# Side-chain edits to a minibinder against a bacterial TOBE domain protein

The target is a bacterial TOBE domain protein, and the sequence used here may be one domain of a larger chain. Its site combines a largely nonpolar surface of β-strands with an adjoining helix, with charged side chains scattered across both.

Target sequence: MKTSARNQFEGKVVELIEGAVMTEVKVDVSDSVHVCATITNEGKEFLGLKVGDTVGAIIKASSIILSKSKLKTSARNNIQGSVSEVIRGAVNSEVKISIGNSVVCAVVTNESVDDLSIAKGDNIYAIFKASSVILVA

The binder is a 90-residue minibinder that meets this site with three helices and its N-terminal loop.

Starting design: SSPLSEEQREKIRAAIRRAAAGEGGAEDEATFRAAIEQLLEYLYAAAEERGSVSDEEFDYVENIIDLFGDAFPEYRERLQRIRDEFEAFR

Structure prediction before any mutation:
């Protein structure tokens, strides 16, 4: 059974860049950690989103990709942290990562944990698309 | 302009803050559920008015539905119908 774990962060909108259809949003979730989100212009209107607003950012744990090295990817979020816990399940592992003052949970396959030798104390990068970040305000 | 009143916004923001602190409860989950339902209704009304949905807009809706369906599995059948309605505008 796949976990329904999700990450919920409180943050402040620091930048909005409105395009023709989509708006790019930069959210400060700690002093040195930003999360990028992409929402529709209608979603921005619904939320009444403005620079300076407090928002919730929600990311599914299964939407996070882990890497031991910093990769160049099209994913807008590539955040460095350290592994605080690895909880091995039957097929998947929950990997908890300390990022600033927050903890991020990623759900990856046991094969990925083994192949990357992911262990408590490791430096690791959490990688996820801006489109995978759901904002609520 | 947003259809949410300032009071509704403050309720949602309080629920976000509690959840982020690990202090959220059932009432906060209901607040999140209602907020997502209202968002989906708003997006559908906009799509219906335009008569179209771009691939980028559809992907945004799909991500919301996927998150909501994982959080509230009892709504998956209703969410599939909502997804199909949005897809009809593509």

At the outset, the binder's N-terminal loop and helix 2 gather around target F46. Helix 1 lies over target G56, V136 and A137, while helix 3 runs from target M22 and T40 to I134 and K60.

All structures and outcomes described here come from computational prediction, and binding has not been measured. Each trial alters the best design so far, called the reference, and is compared with it.

## 1. I16F

The edit I16F, in helix 1, gives a large predicted loss. In the reference, binder I16 rests against target G56 and V136. Glycine has no side chain, so a residue lying over it comes close to the strand backbone, which has little room to yield. With phenylalanine, the binder has no reliable placement on the target, possibly because the rigid ring cannot fit where isoleucine does. The starting design remains the reference.

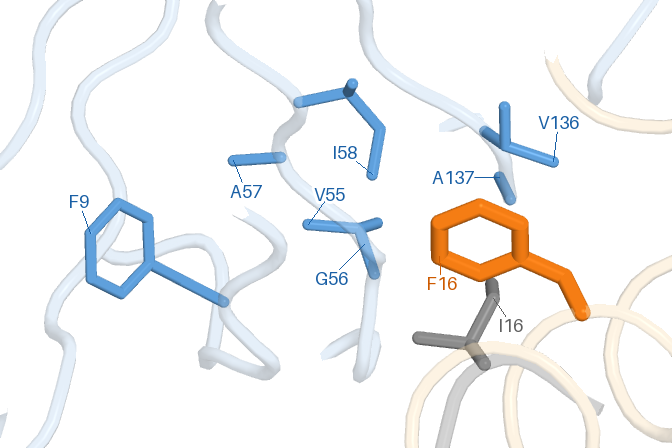
I16F is shown near target G56, V136 and A137, with the old side chain in gray, the new one in orange and target residues in blue. Each close-up shows one of several predicted models, with close polar atoms joined by dashes; the text counts only contacts that most of the models share.

## 2. I12L and E56L

Together, I12L in helix 1 and E56L in helix 3 produce a predicted gain. Both positions keep their partners, binder residue 12 against target A137 and binder residue 56 against target M22. Elsewhere, binder A19 now meets target Q8, and binder F32 meets target V136.

Leucine plausibly suits the nonpolar methionine better than a charged glutamate does, and the altered branching at position 12 may let helix 1 settle differently. The trial cannot divide the credit between them. Both edits are carried forward in the new reference.

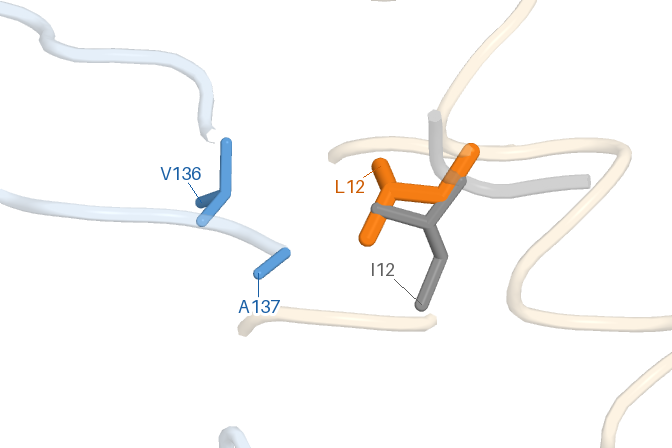
I12L is shown beside target V136 and A137.

## 3. R17N and E57V

A large predicted loss follows from pairing R17N in helix 1 with E57V in helix 3. In the reference, binder R17 lies along target E10 and forms a salt bridge with it, while binder E57 sits against target V21 and T40. Asparagine lacks arginine's reach and charge, and valine is shorter than glutamate and less favorable in a helix. Either change could be responsible, and the variant's position is too uncertain to show new contacts. Neither edit is kept.

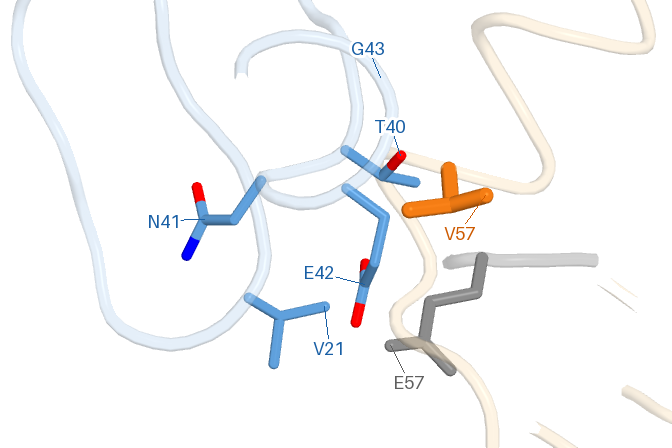
E57V is laid onto the reference's pose, near target V21, T40 and E42.

## 4. E57D

On its own, E57D in helix 3 causes a large predicted loss. Aspartate keeps the negative charge that binder E57 holds near target E42, but has one methylene fewer to lay against target V21 and T40. The binder no longer finds a well-defined pose. The length of glutamate may matter for packing and for positioning that charge, and aspartate's weaker helix preference may add to the cost. E57 stays.

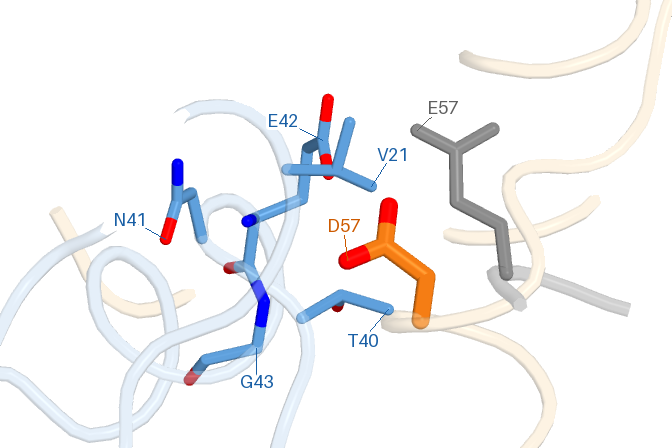
E57D is superimposed on the reference's pose beside target V21, T40 and E42.

## 5. S54L

The loop before helix 3 receives S54L, and the result is a large predicted loss. Binder S54 only grazes target V21, and the leucine variant cannot be placed with confidence, so the contacts explain little. A serine just ahead of a helix often caps it by hydrogen bonding to the backbone. Leucine cannot do this, and may therefore unsettle the start of helix 3. The reference is unchanged.

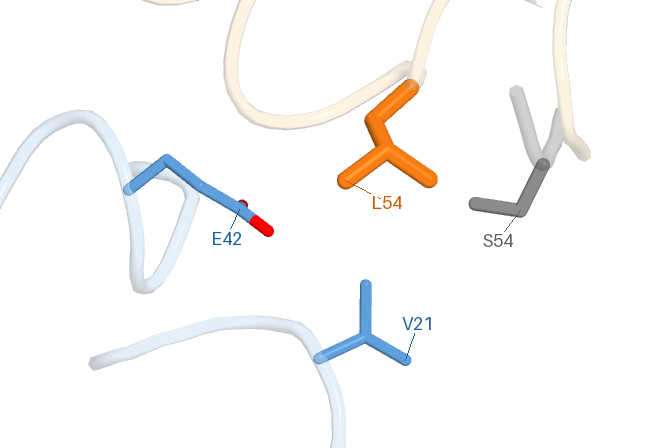
S54L is laid onto the reference's pose, with target V21 and E42.

## 6. G24L

G24L, in the loop between helices 1 and 2, leaves the prediction essentially unchanged. Binder G24 has no lasting contact with the target, whereas leucine reaches target T3. Meanwhile the salt bridge between binder E29 and target R6 disappears. The two changes may offset each other, or both may matter little. The edit is not adopted.

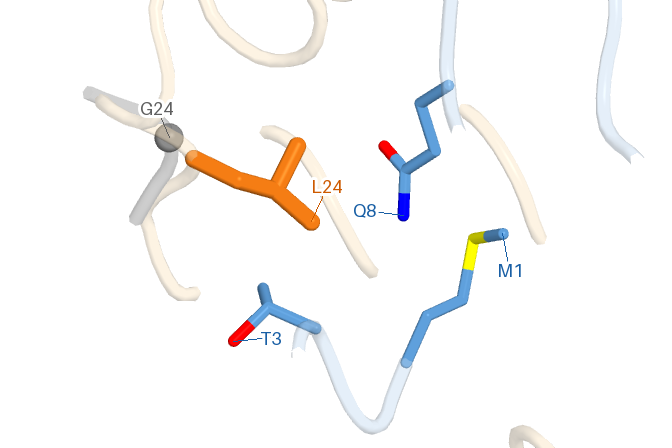
G24L is shown with target M1, T3 and Q8.

## 7. Y60S

With Y60S in helix 3, the design suffers a large predicted loss. Binder Y60 covers target I39 and T40, on the strand leading into the target's helix. Serine retains a hydroxyl but removes the whole ring, and no dependable binding arrangement emerges. It is probably far too small to span the space that tyrosine fills. The reference keeps Y60.

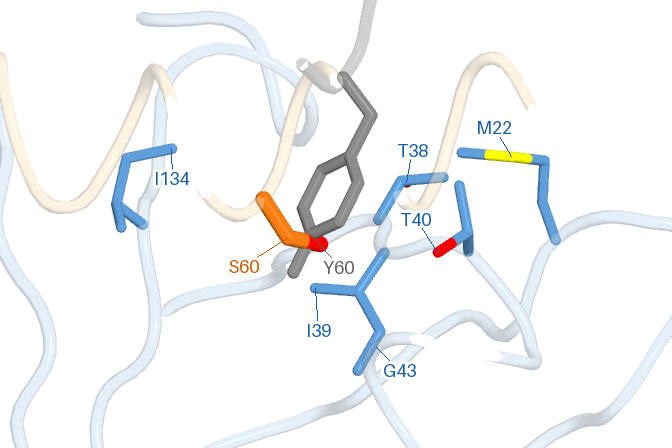
Y60S is overlaid on the reference's pose near target M22, I39 and T40.

## 8. L12R and R50Y

Combining L12R in helix 1 with R50Y in helix 2 brings a predicted loss. Binder R12 hydrogen bonds to the backbone of target A137, where leucine makes a nonpolar contact. Binder Y50 only brushes target E42, the salt-bridge partner of R50.

The binder also shifts on the target. Its R13 gains a salt bridge to target E10, along with packing and a backbone hydrogen bond at target T54. However, binder L4 leaves target F46, and binder I16 leaves target E10 and G56. The new polar contacts appear not to repay the lost packing, although neither edit can be singled out. Both are discarded.

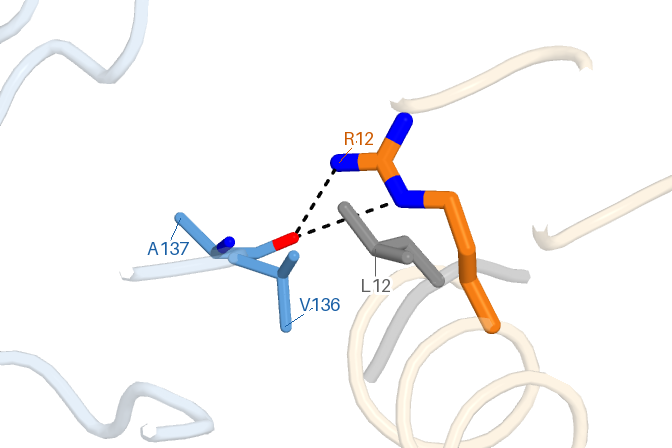
L12R is shown next to target V136 and A137.

## 9. G25S

No appreciable predicted change accompanies G25S, in the loop after helix 1. Neither glycine nor serine holds a steady contact with the target here, which suggests that the small polar side chain simply faces solvent. The reference stands.

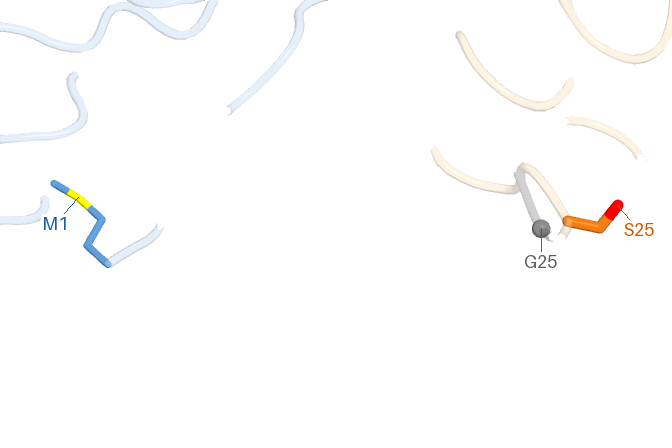
G25S is shown with target M1.

## 10. L43I and L56E

L43I in helix 2 and L56E in helix 3 together incur a large predicted loss. In the reference, binder L43 lies against target E42 and binder L56 against target M22, but the variant has no trustworthy pose. L56E returns a charge to the methionine's side, and L43I moves a branch close to the helix backbone. Because the starting design docks with E56, the reversion may not be the whole explanation. Neither edit is retained.

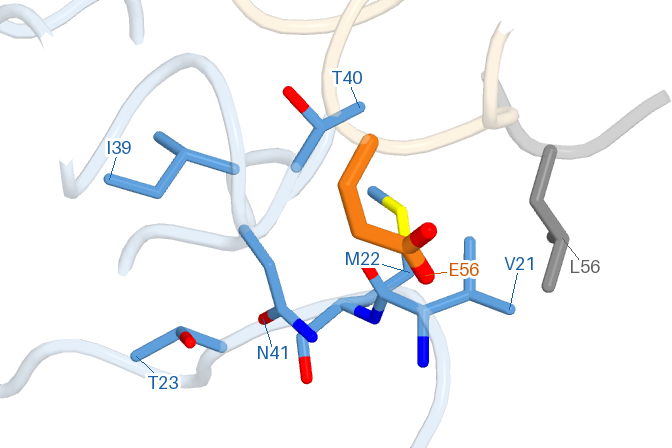
L56E is laid onto the reference's pose beside target V21, M22 and T40.

## 11. R50N

The helix 2 edit R50N is about neutral in the prediction. Binder R50 forms a salt bridge with target E42, which the shorter, uncharged asparagine scarcely reaches. That bridge therefore seems dispensable, as exposed ion pairs competing with water often are. This points toward L12R as the cause of the loss in trial 8, though tyrosine at position 50 could carry its own cost. R50 remains in the reference.

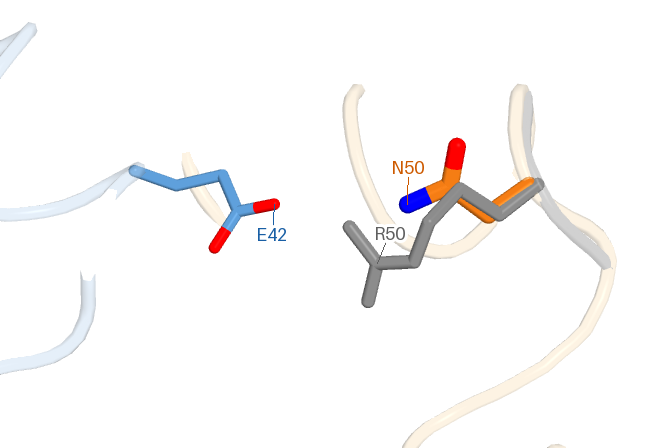
R50N is shown near target E42.

## 12. R17V

R17V in helix 1 leads to a predicted loss. Arginine offers target E10 both a long surface to lie against and an opposite charge, whereas valine makes only glancing contact. Binder A19 also loses its contact with target Q8. Unlike R50, this arginine seems to help hold its helix on the target, although valine's lower helix preference may contribute as well. The edit is dropped.

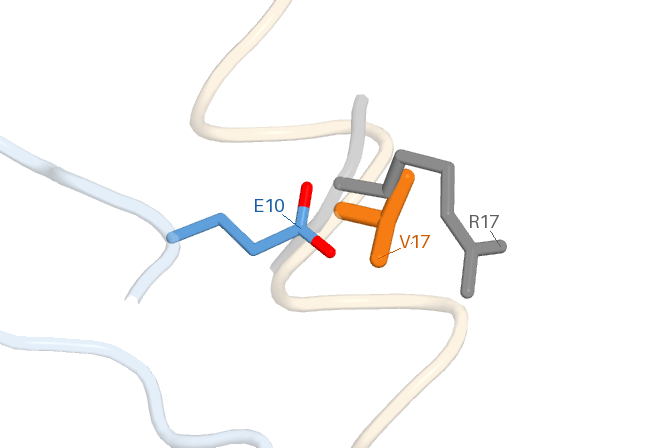
R17V is shown beside target E10.

## 13. I16V and Y60H

The pair I16V in helix 1 and Y60H in helix 3 yields a large predicted loss. Valine, one carbon smaller than isoleucine, still touches target E10 and G56 but no longer reaches V55 or V136. Histidine keeps tyrosine's contacts with target I39 and T40 and adds M22, while binder D66 loses its salt bridge with target K60. Thinner packing under helix 1 and a smaller, more polar ring on helix 3 are both plausible causes. The reference takes neither edit.

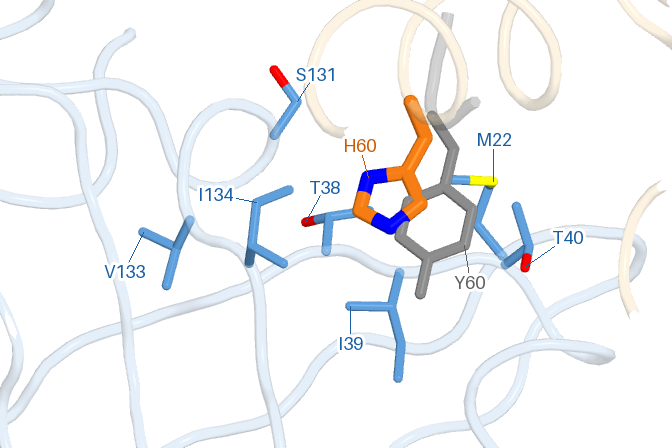
Y60H is shown among target M22, I39, T40 and I134.

## 14. P3L and R17E

When P3L in the N-terminal loop is joined by R17E in helix 1, the predicted loss is large. In the reference, binder P3 sits against target F46 and binder R17 pairs with target E10. The variant's placement is unresolved. Glutamate at position 17 would be expected to repel E10, and removing proline may loosen the loop at F46, but the two effects are not separated. Both edits are set aside.

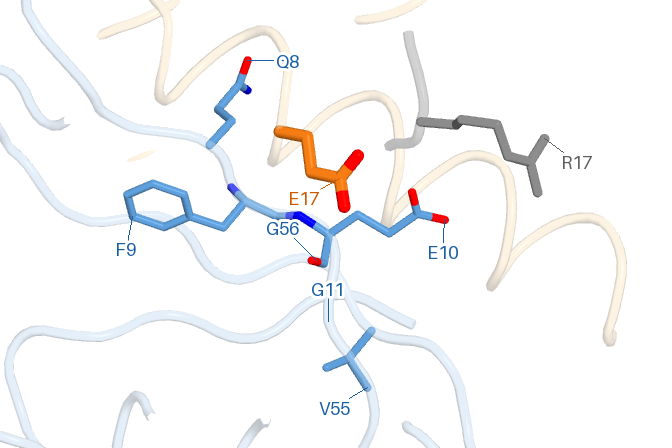
R17E is superimposed on the reference's pose near target Q8, F9 and E10.

## 15. F32T

In helix 2, F32T results in a large predicted loss. Binder F32 has rested on target V136 since trial 2, and with threonine the complex is no longer confidently modelled. A small, polar, β-branched residue probably cannot cover the valine as the ring does, and it may also weaken packing between the binder's own helices. F32 is kept.

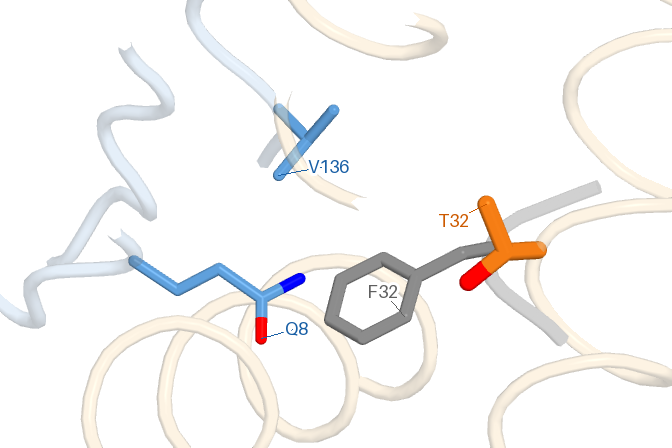
F32T is laid onto the reference's pose, with target Q8 and V136.

## 16. I16L

A large predicted loss comes with I16L in helix 1. Leucine preserves the contacts with target G56 and V136 but gives up those with E10 and V55. Farther along the helix, binder A19 parts from target Q8, and binder A20 from target F9 and E10.

Since leucine and isoleucine are isomers, shape is the likely cause. Taken with the phenylalanine variant and, less directly, the valine variant, this suggests that both the size and the branching of isoleucine help seat helix 1. The reference retains I16.

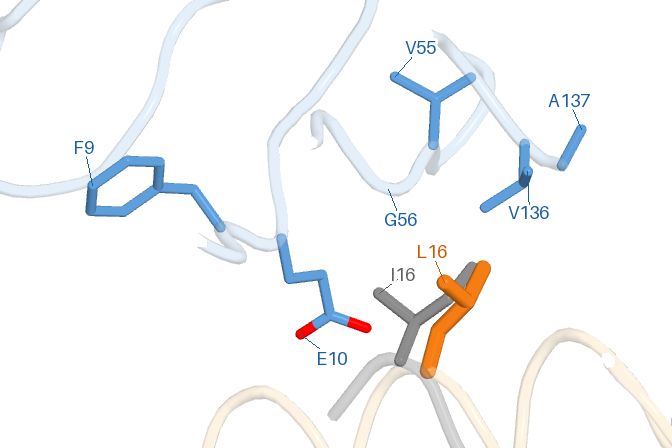
I16L is shown against target E10, V55, G56 and V136.

## 17. Y60F

Y60F in helix 3 carries a large predicted loss. Phenylalanine still lies on target I39 and T40 and also touches M22. Other changes are remote: binder I16 exchanges target E10 for A137, binder A19 leaves target Q8, and binder E29 loses its salt bridge to target R6.

The contacts do not readily explain so large an effect, since no hydrogen bond from the tyrosine hydroxyl to the target is seen. Given that serine also fares poorly, ring and hydroxyl may be needed together to orient the binder. Y60 stays in place.

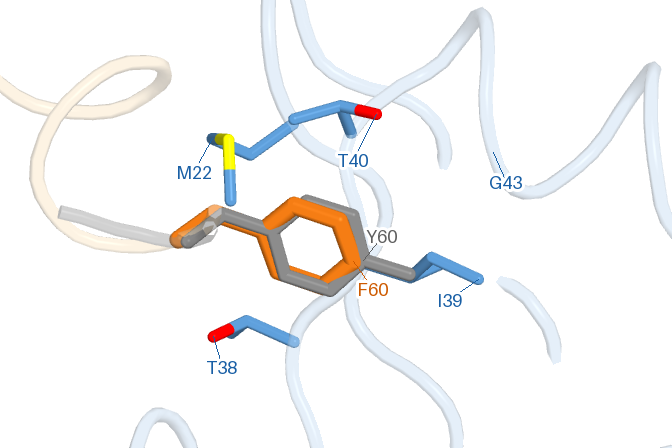
Y60F is shown beside target M22, I39 and T40.

## 18. L12M

The helix 1 edit L12M delivers a predicted gain. Where leucine touches only target A137, methionine reaches V136 too, probably because its long, flexible side chain can extend along the nonpolar end of the strand. Binder R13 now rests on target T54, and the backbones of binder S1 and S2 form hydrogen bonds with target E45. The edit is carried forward.

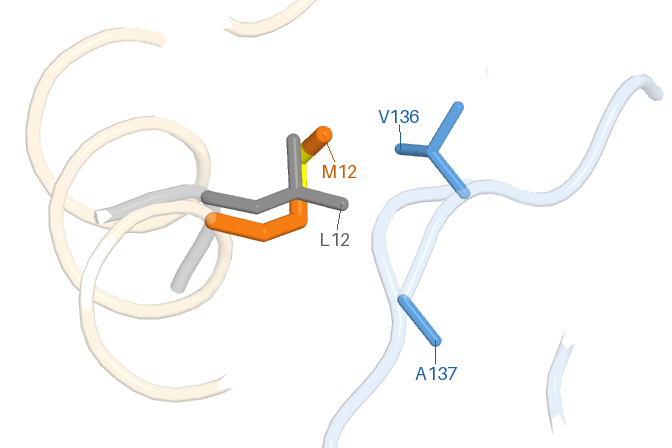
L12M is shown against target V136 and A137.

## The resulting design

The design from trial 18 is the best overall. It differs from the start by I12M and E56L, shows a large predicted gain over it, and has a confidently modelled interface.

Final design: SSPLSEEQREKMRAAIRRAAAGEGGAEDEATFRAAIEQLLEYLYAAAEERGSVSDLEFDYVENIIDLFGDAFPEYRERLQRIRDEFEAFR

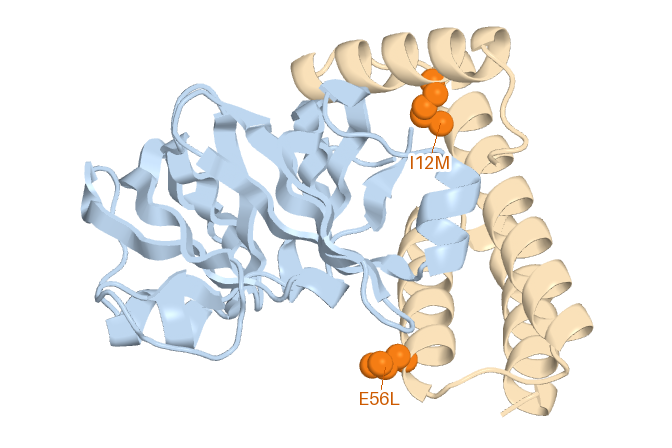
The whole final complex is shown with the target in pale blue, the binder in pale orange and the side chains that differ from the start as orange spheres.

## What the target favors in a binder

The predictions favor closely fitted nonpolar side chains over the target's strands. Around target G56, V136 and A137, the preferred binder residues are isoleucine at 16, phenylalanine at 32 and a flexible methionine at 12. On helix 3 they are tyrosine at 60, over target I39 and T40, and glutamate at 57, by target V21 and T40. Leucine at 56 appears to suit target M22, although it is never tested alone. Binder P3, L4, Q38, L39 and Y42 surround target F46, but no trial isolates their contribution.

Charged contacts differ in predicted value. Binder R17, opposite target E10, is worth preserving, whereas R50 can give up its bridge to target E42 at little cost. Edits to the binder's loop glycines at 24 and 25 offer no clear benefit, while serine is favored over leucine at 54 despite its slight contact with the target.

The predictions argue against replacing the binder's rings at 32 and 60 with small polar residues and, more tentatively, against placing charge at 12 or 56. They also warn against treating similar side chains as interchangeable at this site, since I16L, E57D and Y60F each bring a large predicted loss.